User: A lone tryptophan sits among the leucines of a site on a Sphingomonadales PCRF domain-containing protein.

The target is: MTNQATTTRRSKWNSALATYTDLSQKLAQAQGPEAEALERAVAAQQDELLDLSSPTLAAVRIKLEVLWEAELDGFDQASEEKRLILEDLSDLGAELGELLV

The starting minibinder is: SEDETFEELMDFLEELAEKGNEKIAIFLKKFKKLMKALIDLIEDDEEDEDAIEIFQALPYQFYDKFKEIKEKIKAKQS

Co-folded model of the target and the binder:
């Protein structure tokens, strides 16, 4: 049974993620002073996302992707370990879903 | 319905795996692998407090789902 607190957490998370996505897309197209302002806005929104309670395992995975963004394309062992953790987390979420069907 | 601990829910799932529930056995193997990988990462990366905080929240995400699994299984036994 979904209760009001769970619905509110999901709504807060979805809204914050949409804002983060929008700001990130704008930053990708921006230059000069606008890009500098958007960089600060993206950083602030990242902090907001990380501070919110995660409503789902998918939100936890997204938080790690956001936190590790600069590292996930690296060639070193730590980058590989982080990518493997994200893959294992996604796989485990799928397995968990199968158990609940 | 009770104040079950995460360890009590894990014991329930472990017992099901020992009694032959293959799906739960496979899931628990993957779960333990992930938890070990996260622990090893935390031990190697002392500076990442945000990652540690996210990792510390993971048991709560699994707790809710493990509780749902237990309730589903108990409903079938009733």
């Amino acid at each position: 049974m979904t209760n009001q607190a769970t619905t509110t957490r999901r709504s807060k998370w979805n809204s914050a993620l949409a804002t983060y996505t929008d700001l990130s897309q704008k930053l990708a197209q921006a230059q000069g002073p606008e890009a500098e302002a958007l960089e600060r806005a993206v950083a602030a929104q990242q902090d907001e996302l990380l501070d919110l309670s995660s409503p789902t395992l998918a939100a936890v995975r997204i938080k790690l992707e956001v936190l590790w963004e600069a590292e996930l394309d690296g060639f070193d062992q730590a980058s590989e370990e982080k990518r493997l953790i994200l893959e294992d987390l996604s796989d485990l979420g799928a397995e968990l879903g199968e158990l609940l069907v | 319905s009770e104040d079950e601990t995460f360890e009590e829910l894990m014991d329930f799932l472990e017992e099901l795996a020992e009694k032959g529930n293959e799906k739960i056995a496979i899931f628990l193997k993957k779960f333990k692998k992930l938890m070990k990988a996260l622990i090893d990462l935390i031990e190697d990366d002392e500076e990442d407090e945000d990652a540690i905080e996210i990792f510390q929240a993971l048991p709560y995400q699994f707790y809710d789902k493990f509780k749902e699994i237990k309730e589903k299984i108990k409903a079938k036994q009733s």

Reply: Every structure and outcome here is predicted, with no binding measurements behind it.

User: Is the binder worse with alanine 37 to arginine and tyrosine 60 to arginine? Ala37 touches target Ile85; Tyr60 has no steady contact.

Reply: No, it is predicted to be far better, and both substitutions carry forward. Arg37 lies against target Leu84 and Ile85 and forms a salt bridge with Asp88, while Arg60 stays unengaged. Arginine's long stem and charged tip probably suit this greasy patch with an acidic rim.

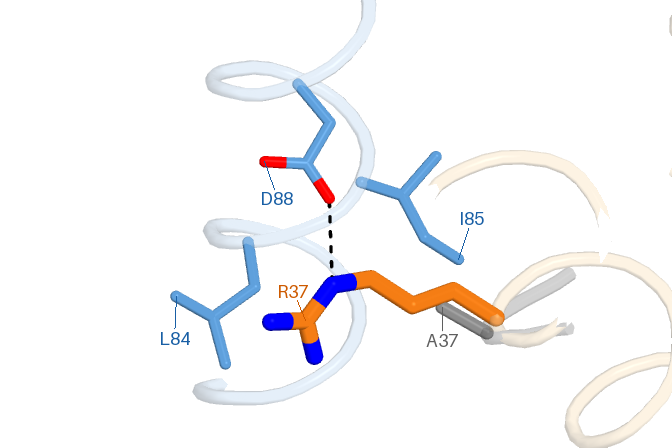
Alanine 37 (gray) to arginine (orange), with target Leu84, Ile85 and Asp88 (blue). These views use one predicted model apiece and draw its polar contacts as dashes; the text follows the consensus of the predictions, so the two can differ.

User: Evaluate isoleucine 24 to methionine, phenylalanine 62 to tyrosine and glutamate 68 to phenylalanine. On the target, Ile24 meets Leu99; Phe62 meets Leu57, Leu92 and Leu96; Glu68 meets Leu100.

Reply: Predicted affinity decreases sharply. Tyr62 keeps only target Leu96, Met24 grazes Leu99, and Phe68 loses contact. Tyrosine's hydroxyl may fit poorly among leucines.

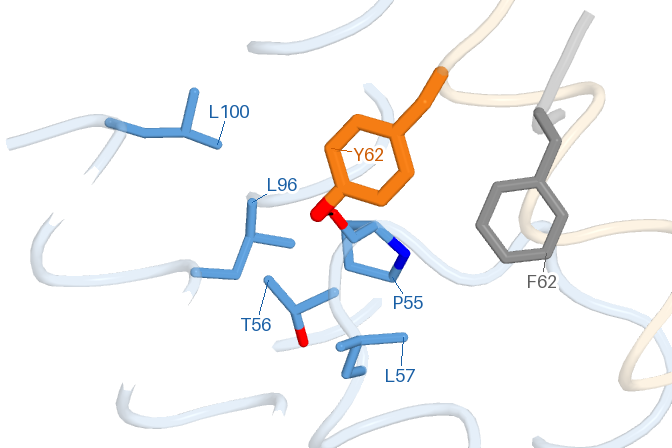
Phenylalanine 62 to tyrosine near target Leu57 and Leu96, the old binder overlaid on the new pose.

User: Weaker or stronger: isoleucine 26 to lysine, leucine 34 to phenylalanine and aspartate 40 to lysine? Only Leu34 has steady partners, target Asp88 and Leu89.

Reply: Stronger, as modelled, making this the best design so far. Phe34 also reaches target Leu92, perhaps filling the hydrophobic surface better. Lys26 brushes target Glu95, and Lys40 brushes Gln77 and Glu81, so they may contribute.

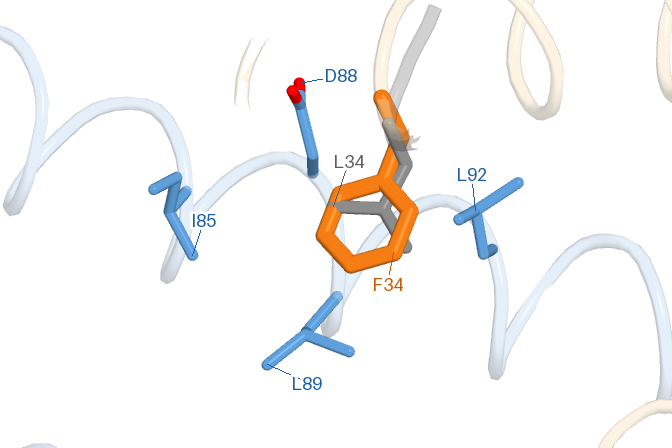
Leucine 34 to phenylalanine, with target Asp88, Leu89 and Leu92.

User: How would binding shift with aspartate 45 to glutamate, leucine 58 to serine and lysine 74 to leucine? Asp45 grazes target Lys82, Leu58 covers Val60, and Lys74 has no partner.

Reply: It is expected to weaken greatly. No reliable bound arrangement emerges, possibly because small, polar serine leaves target Val60 uncovered.

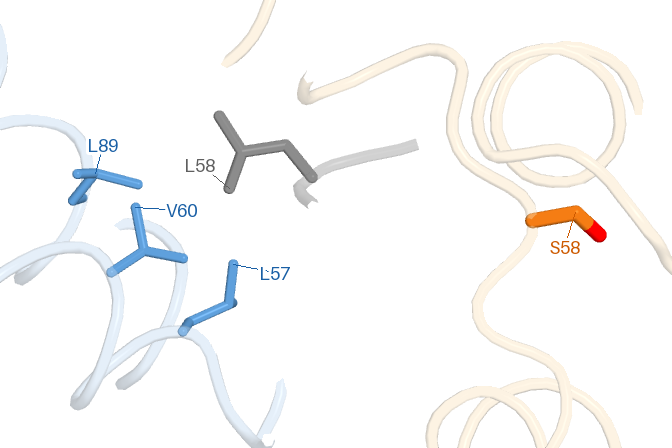
Leucine 58 to serine, overlaid on the earlier pose near target Val60.

User: Would phenylalanine 31 to asparagine, leucine 41 to methionine and arginine 60 to glutamate destabilise the complex? Phe31 skims target Leu92; Leu41 meets Trp68, Lys82 and Ile85; Arg60 is unengaged.

Reply: Yes, severely, in the prediction. Met41 loses target Lys82, Asn31 still skims Leu92, and Glu60 stays unengaged. Binder Phe62 also loses target Leu92, suggesting disturbed packing.

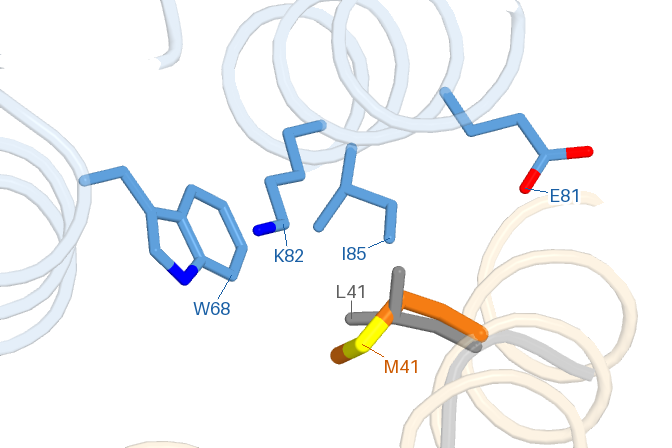
Leucine 41 to methionine, with target Trp68, Lys82 and Ile85.

User: Is binding worse with phenylalanine 27 to glutamate, leucine 58 to tyrosine and glutamate 68 to phenylalanine? Phe27 spans target Leu92, Leu96 and Leu99; the others touch Val60 and Leu100, respectively.

Reply: Yes, it is predicted to be far worse, with no dependable placement of the binder. Burying a charge among leucines is a plausible cause.

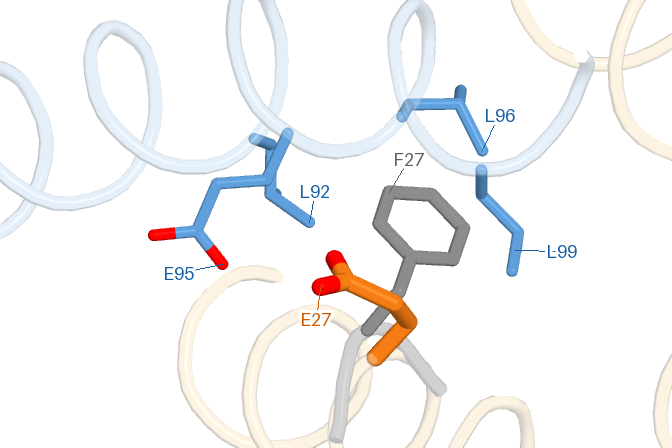
Phenylalanine 27 to glutamate, with target Leu92, Leu96 and Leu99.

User: Evaluate phenylalanine 31 to leucine, phenylalanine 34 to tyrosine and glutamate 68 to proline. Phe31 skims target Leu92; Phe34 covers Asp88, Leu89 and Leu92; Glu68 meets Leu100.

Reply: Computed affinity falls steeply, and the contacts become too uncertain to read. Proline may disrupt the binder's third helix, and tyrosine's hydroxyl may resist burial.

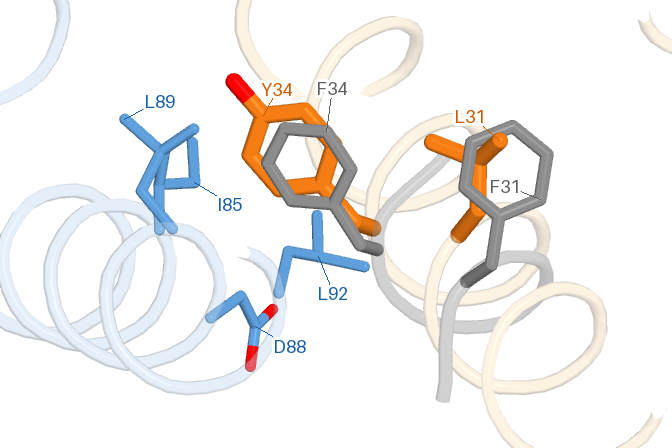
Phenylalanine 34 to tyrosine and phenylalanine 31 to leucine, with target Leu89 and Leu92.

User: Weaker or stronger: isoleucine 54 to leucine, lysine 65 to methionine and phenylalanine 66 to leucine? Ile54 touches target Val60, Lys63, Leu64 and Leu67; the others touch Leu96, Phe66 only lightly.

Reply: Much weaker, by prediction. Leu54 loses target Val60 and Leu66 disengages, although Met65 adds target Leu57. Shape may matter as well as hydrophobicity, but no single cause stands out.

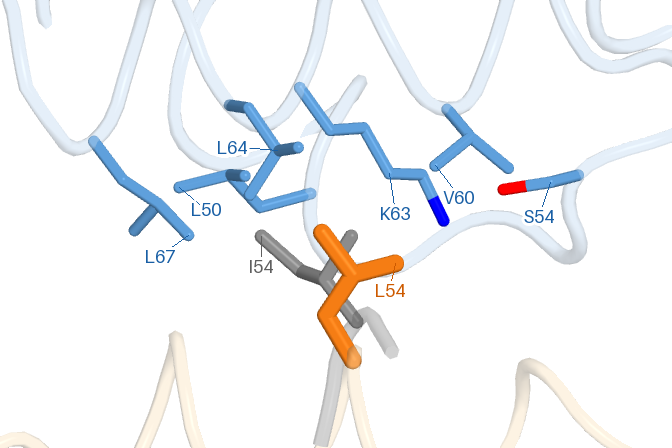
Isoleucine 54 to leucine, with target Val60, Leu64 and Leu67.

User: How would binding shift with aspartate 48 to glutamate, phenylalanine 62 to methionine and lysine 65 to glutamate? Asp48 hydrogen-bonds to target Trp68; Phe62 spans Leu57, Leu92 and Leu96; Lys65 meets Leu96.

Reply: Modelled binding weakens greatly. Glu48 loses the hydrogen bond and Met62 keeps only target Leu57. These losses probably outweigh Glu65's new contacts with target Thr56 and the Leu57 backbone.

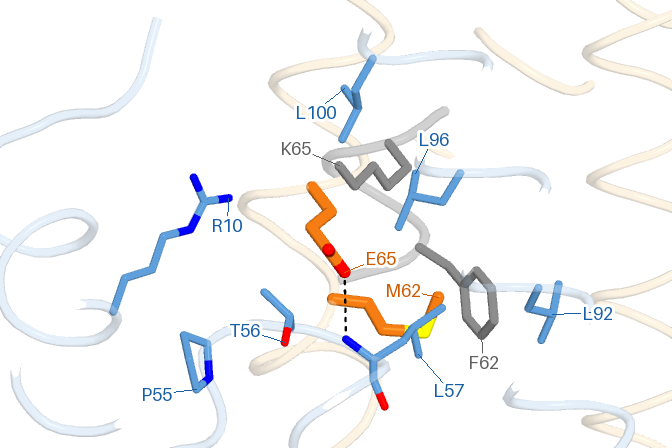
Lysine 65 to glutamate and phenylalanine 62 to methionine, with target Leu57, Leu92 and Leu96.

User: Would glutamine 61 to valine, glutamate 68 to lysine and isoleucine 69 to leucine destabilise the complex? Gln61 hydrogen-bonds to the target backbone at Ser54, Thr56 and Leu57. The others touch target Leu100, Ile69 also Leu99.

Reply: No, predicted stability stays about the same, and the substitutions are not kept. Val61 rests on target Thr56 and Leu57 without those bonds, suggesting they are dispensable. Leu69 keeps both leucines, while Lys68 sits near the target's like-charged Arg10.

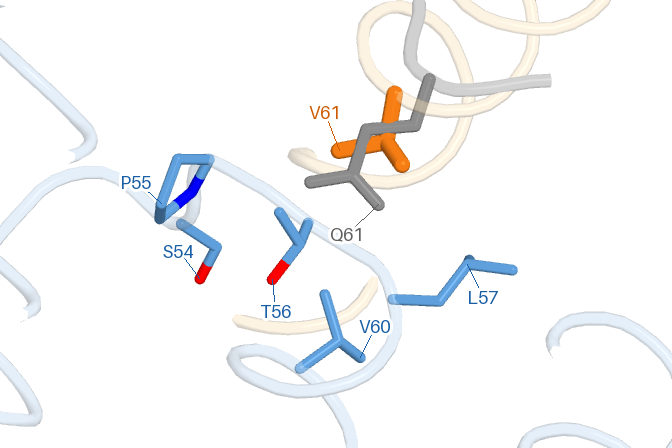
Glutamine 61 to valine, with target Ser54, Thr56 and Leu57.

User: Is binding worse with arginine 37 to alanine, aspartate 48 to serine and isoleucine 52 to glutamate? Arg37 now engages target Glu81, Leu84, Ile85 and Asp88; Asp48 bonds to Trp68; Ile52 has no partner.

Reply: Yes, far worse in the model. Ala37 keeps only target Ile85, Ser48 merely brushes Leu67, and Glu52 is unengaged. Losing the salt bridges and the tryptophan bond probably hurts.

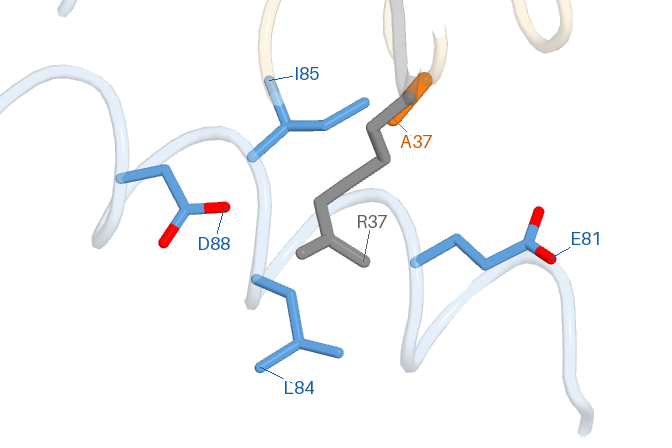
Arginine 37 to alanine, with target Glu81, Ile85 and Asp88.

User: Evaluate arginine 37 to alanine, aspartate 48 to asparagine and glutamine 61 to asparagine. The originals engage the target's acidic rim, Trp68 and backbone around Thr56, respectively.

Reply: Predicted affinity decreases. Ala37 grazes target Ile85, Asn48 grazes Trp68 and Lys82, and Asn61 loses the bond to Leu57. Since valine seems tolerated at 61, the first two substitutions are likelier causes.

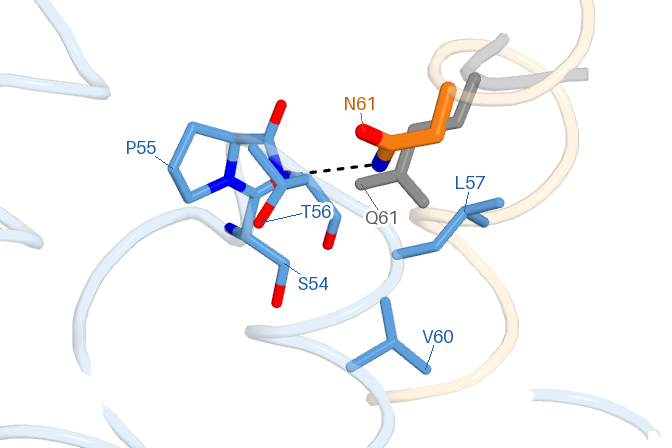
Glutamine 61 to asparagine, with target Ser54, Thr56 and Leu57.

User: Weaker or stronger: glutamate 46 to proline and alanine 57 to aspartate? Glu46 is an unengaged loop residue; Ala57 skims target Ser54 and Val60.

Reply: Neither, as computed, so the best design so far stands. Pro46 stays unengaged. Asp57 hydrogen-bonds to target Ser54 and pairs with Lys63, gains perhaps offset by binder Ile54 losing target Val60 and Leu67.

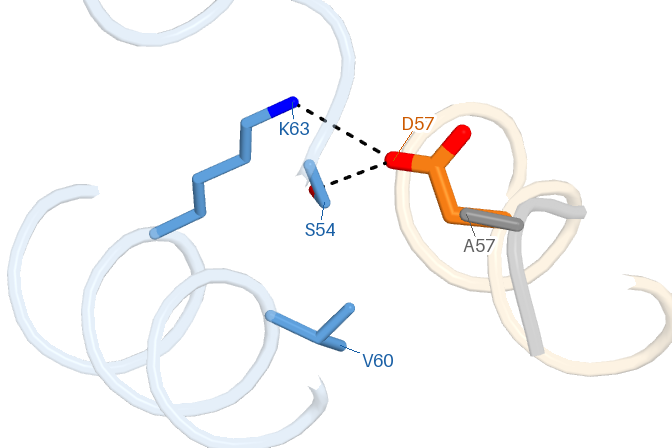
Alanine 57 to aspartate, with target Ser54, Val60 and Lys63.

User: How would binding shift with aspartate 44 to lysine and aspartate 50 to lysine? Only Asp50 has a steady partner, target Leu67.

Reply: It is not expected to shift, and neither is kept. Lys50 retains that contact, and Lys44 pairs with target Glu81, a bridge perhaps too exposed to water to add much.

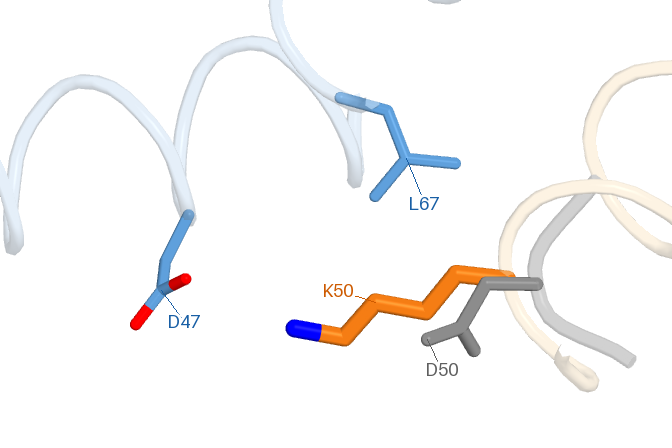
Aspartate 50 to lysine, with target Asp47 and Leu67.

User: Would lysine 23 to arginine and glutamine 61 to leucine destabilise the complex? Lys23 grazes target Leu99; Gln61 bonds to the target backbone around Thr56.

Reply: No, modelled stability is about level, and neither carries forward. Arg23 meets target Leu99 and bonds to the Glu98 backbone. Leu61 rests on target Thr56 and Leu57, again suggesting packing suffices there.

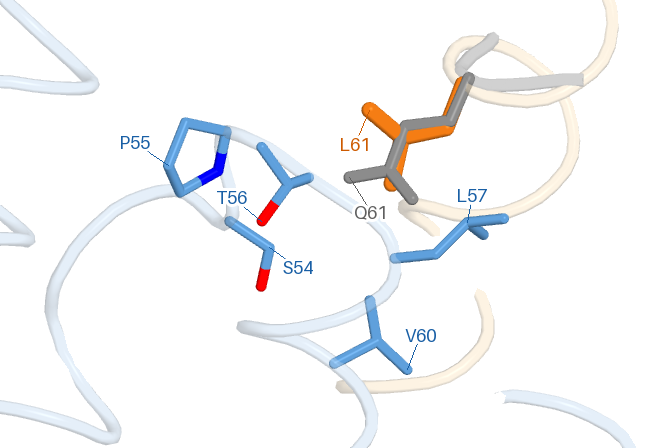
Glutamine 61 to leucine, with target Thr56 and Leu57.

User: Is binding worse with alanine 51 to methionine and isoleucine 69 to glycine? Ala51 touches target Trp68; Ile69 covers Leu99 and Leu100.

Reply: Yes, it is predicted to be far worse. Met51 adds target Leu64 and Leu67, but Gly69 scarcely reaches Leu100, and binder Asp48 loses its tryptophan bond. Glycine may sacrifice packing and helix stability, while methionine may crowd the tryptophan.

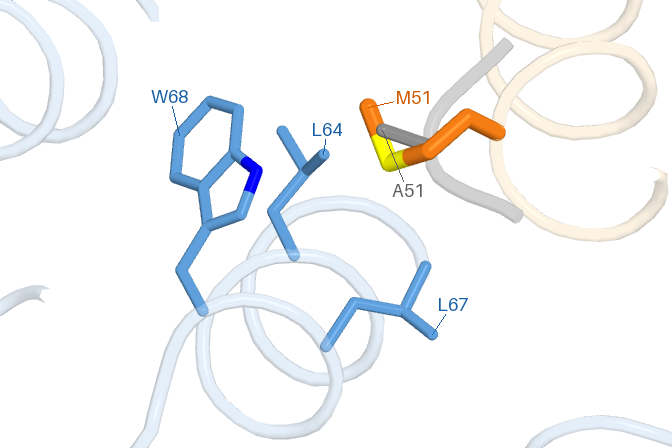
Alanine 51 to methionine, with target Leu64, Leu67 and Trp68.

User: Which design is best overall?

Reply: The one carrying Lys26, Phe34, Arg37, Lys40 and Arg60, predicted to bind far better than the start through a confidently modelled interface: SEDETFEELMDFLEELAEKGNEKIAKFLKKFKKFMKRLIKLIEDDEEDEDAIEIFQALPRQFYDKFKEIKEKIKAKQS

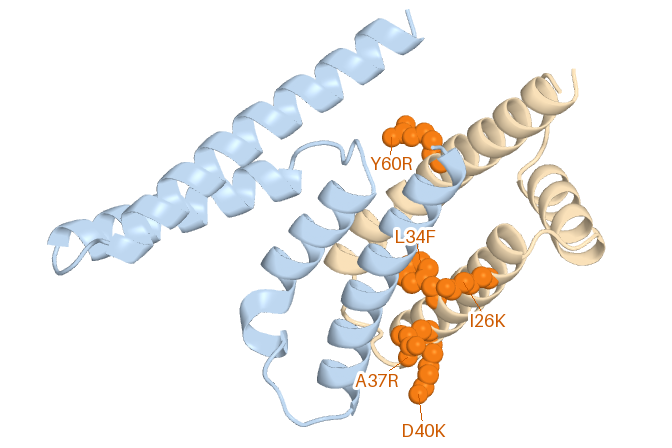
The final complex, target pale blue and binder pale orange, with substituted side chains as orange spheres.

User: What does this target want from a binder?

Reply: The predictions favor two hydrophobic helix faces with polar edges, though grouped substitutions leave individual roles inferred. Binder phenylalanines 27, 34 and 62, with isoleucine or leucine at 69, cover the target's leucines from Leu89 to Leu100. Binder Ile54, Phe55 and Leu58 cover the patch around target Val60 and Leu64. Target Trp68 is served by binder Leu41, Phe55, a small Ala51 and a hydrogen bond from Asp48, while binder Arg37 reaches target Glu81 and Asp88. Binder position 61 accepts glutamine, valine or leucine, and extra peripheral salt bridges add little. The predictions disfavor polar groups in the hydrophobic patches, and proline or glycine within the third helix.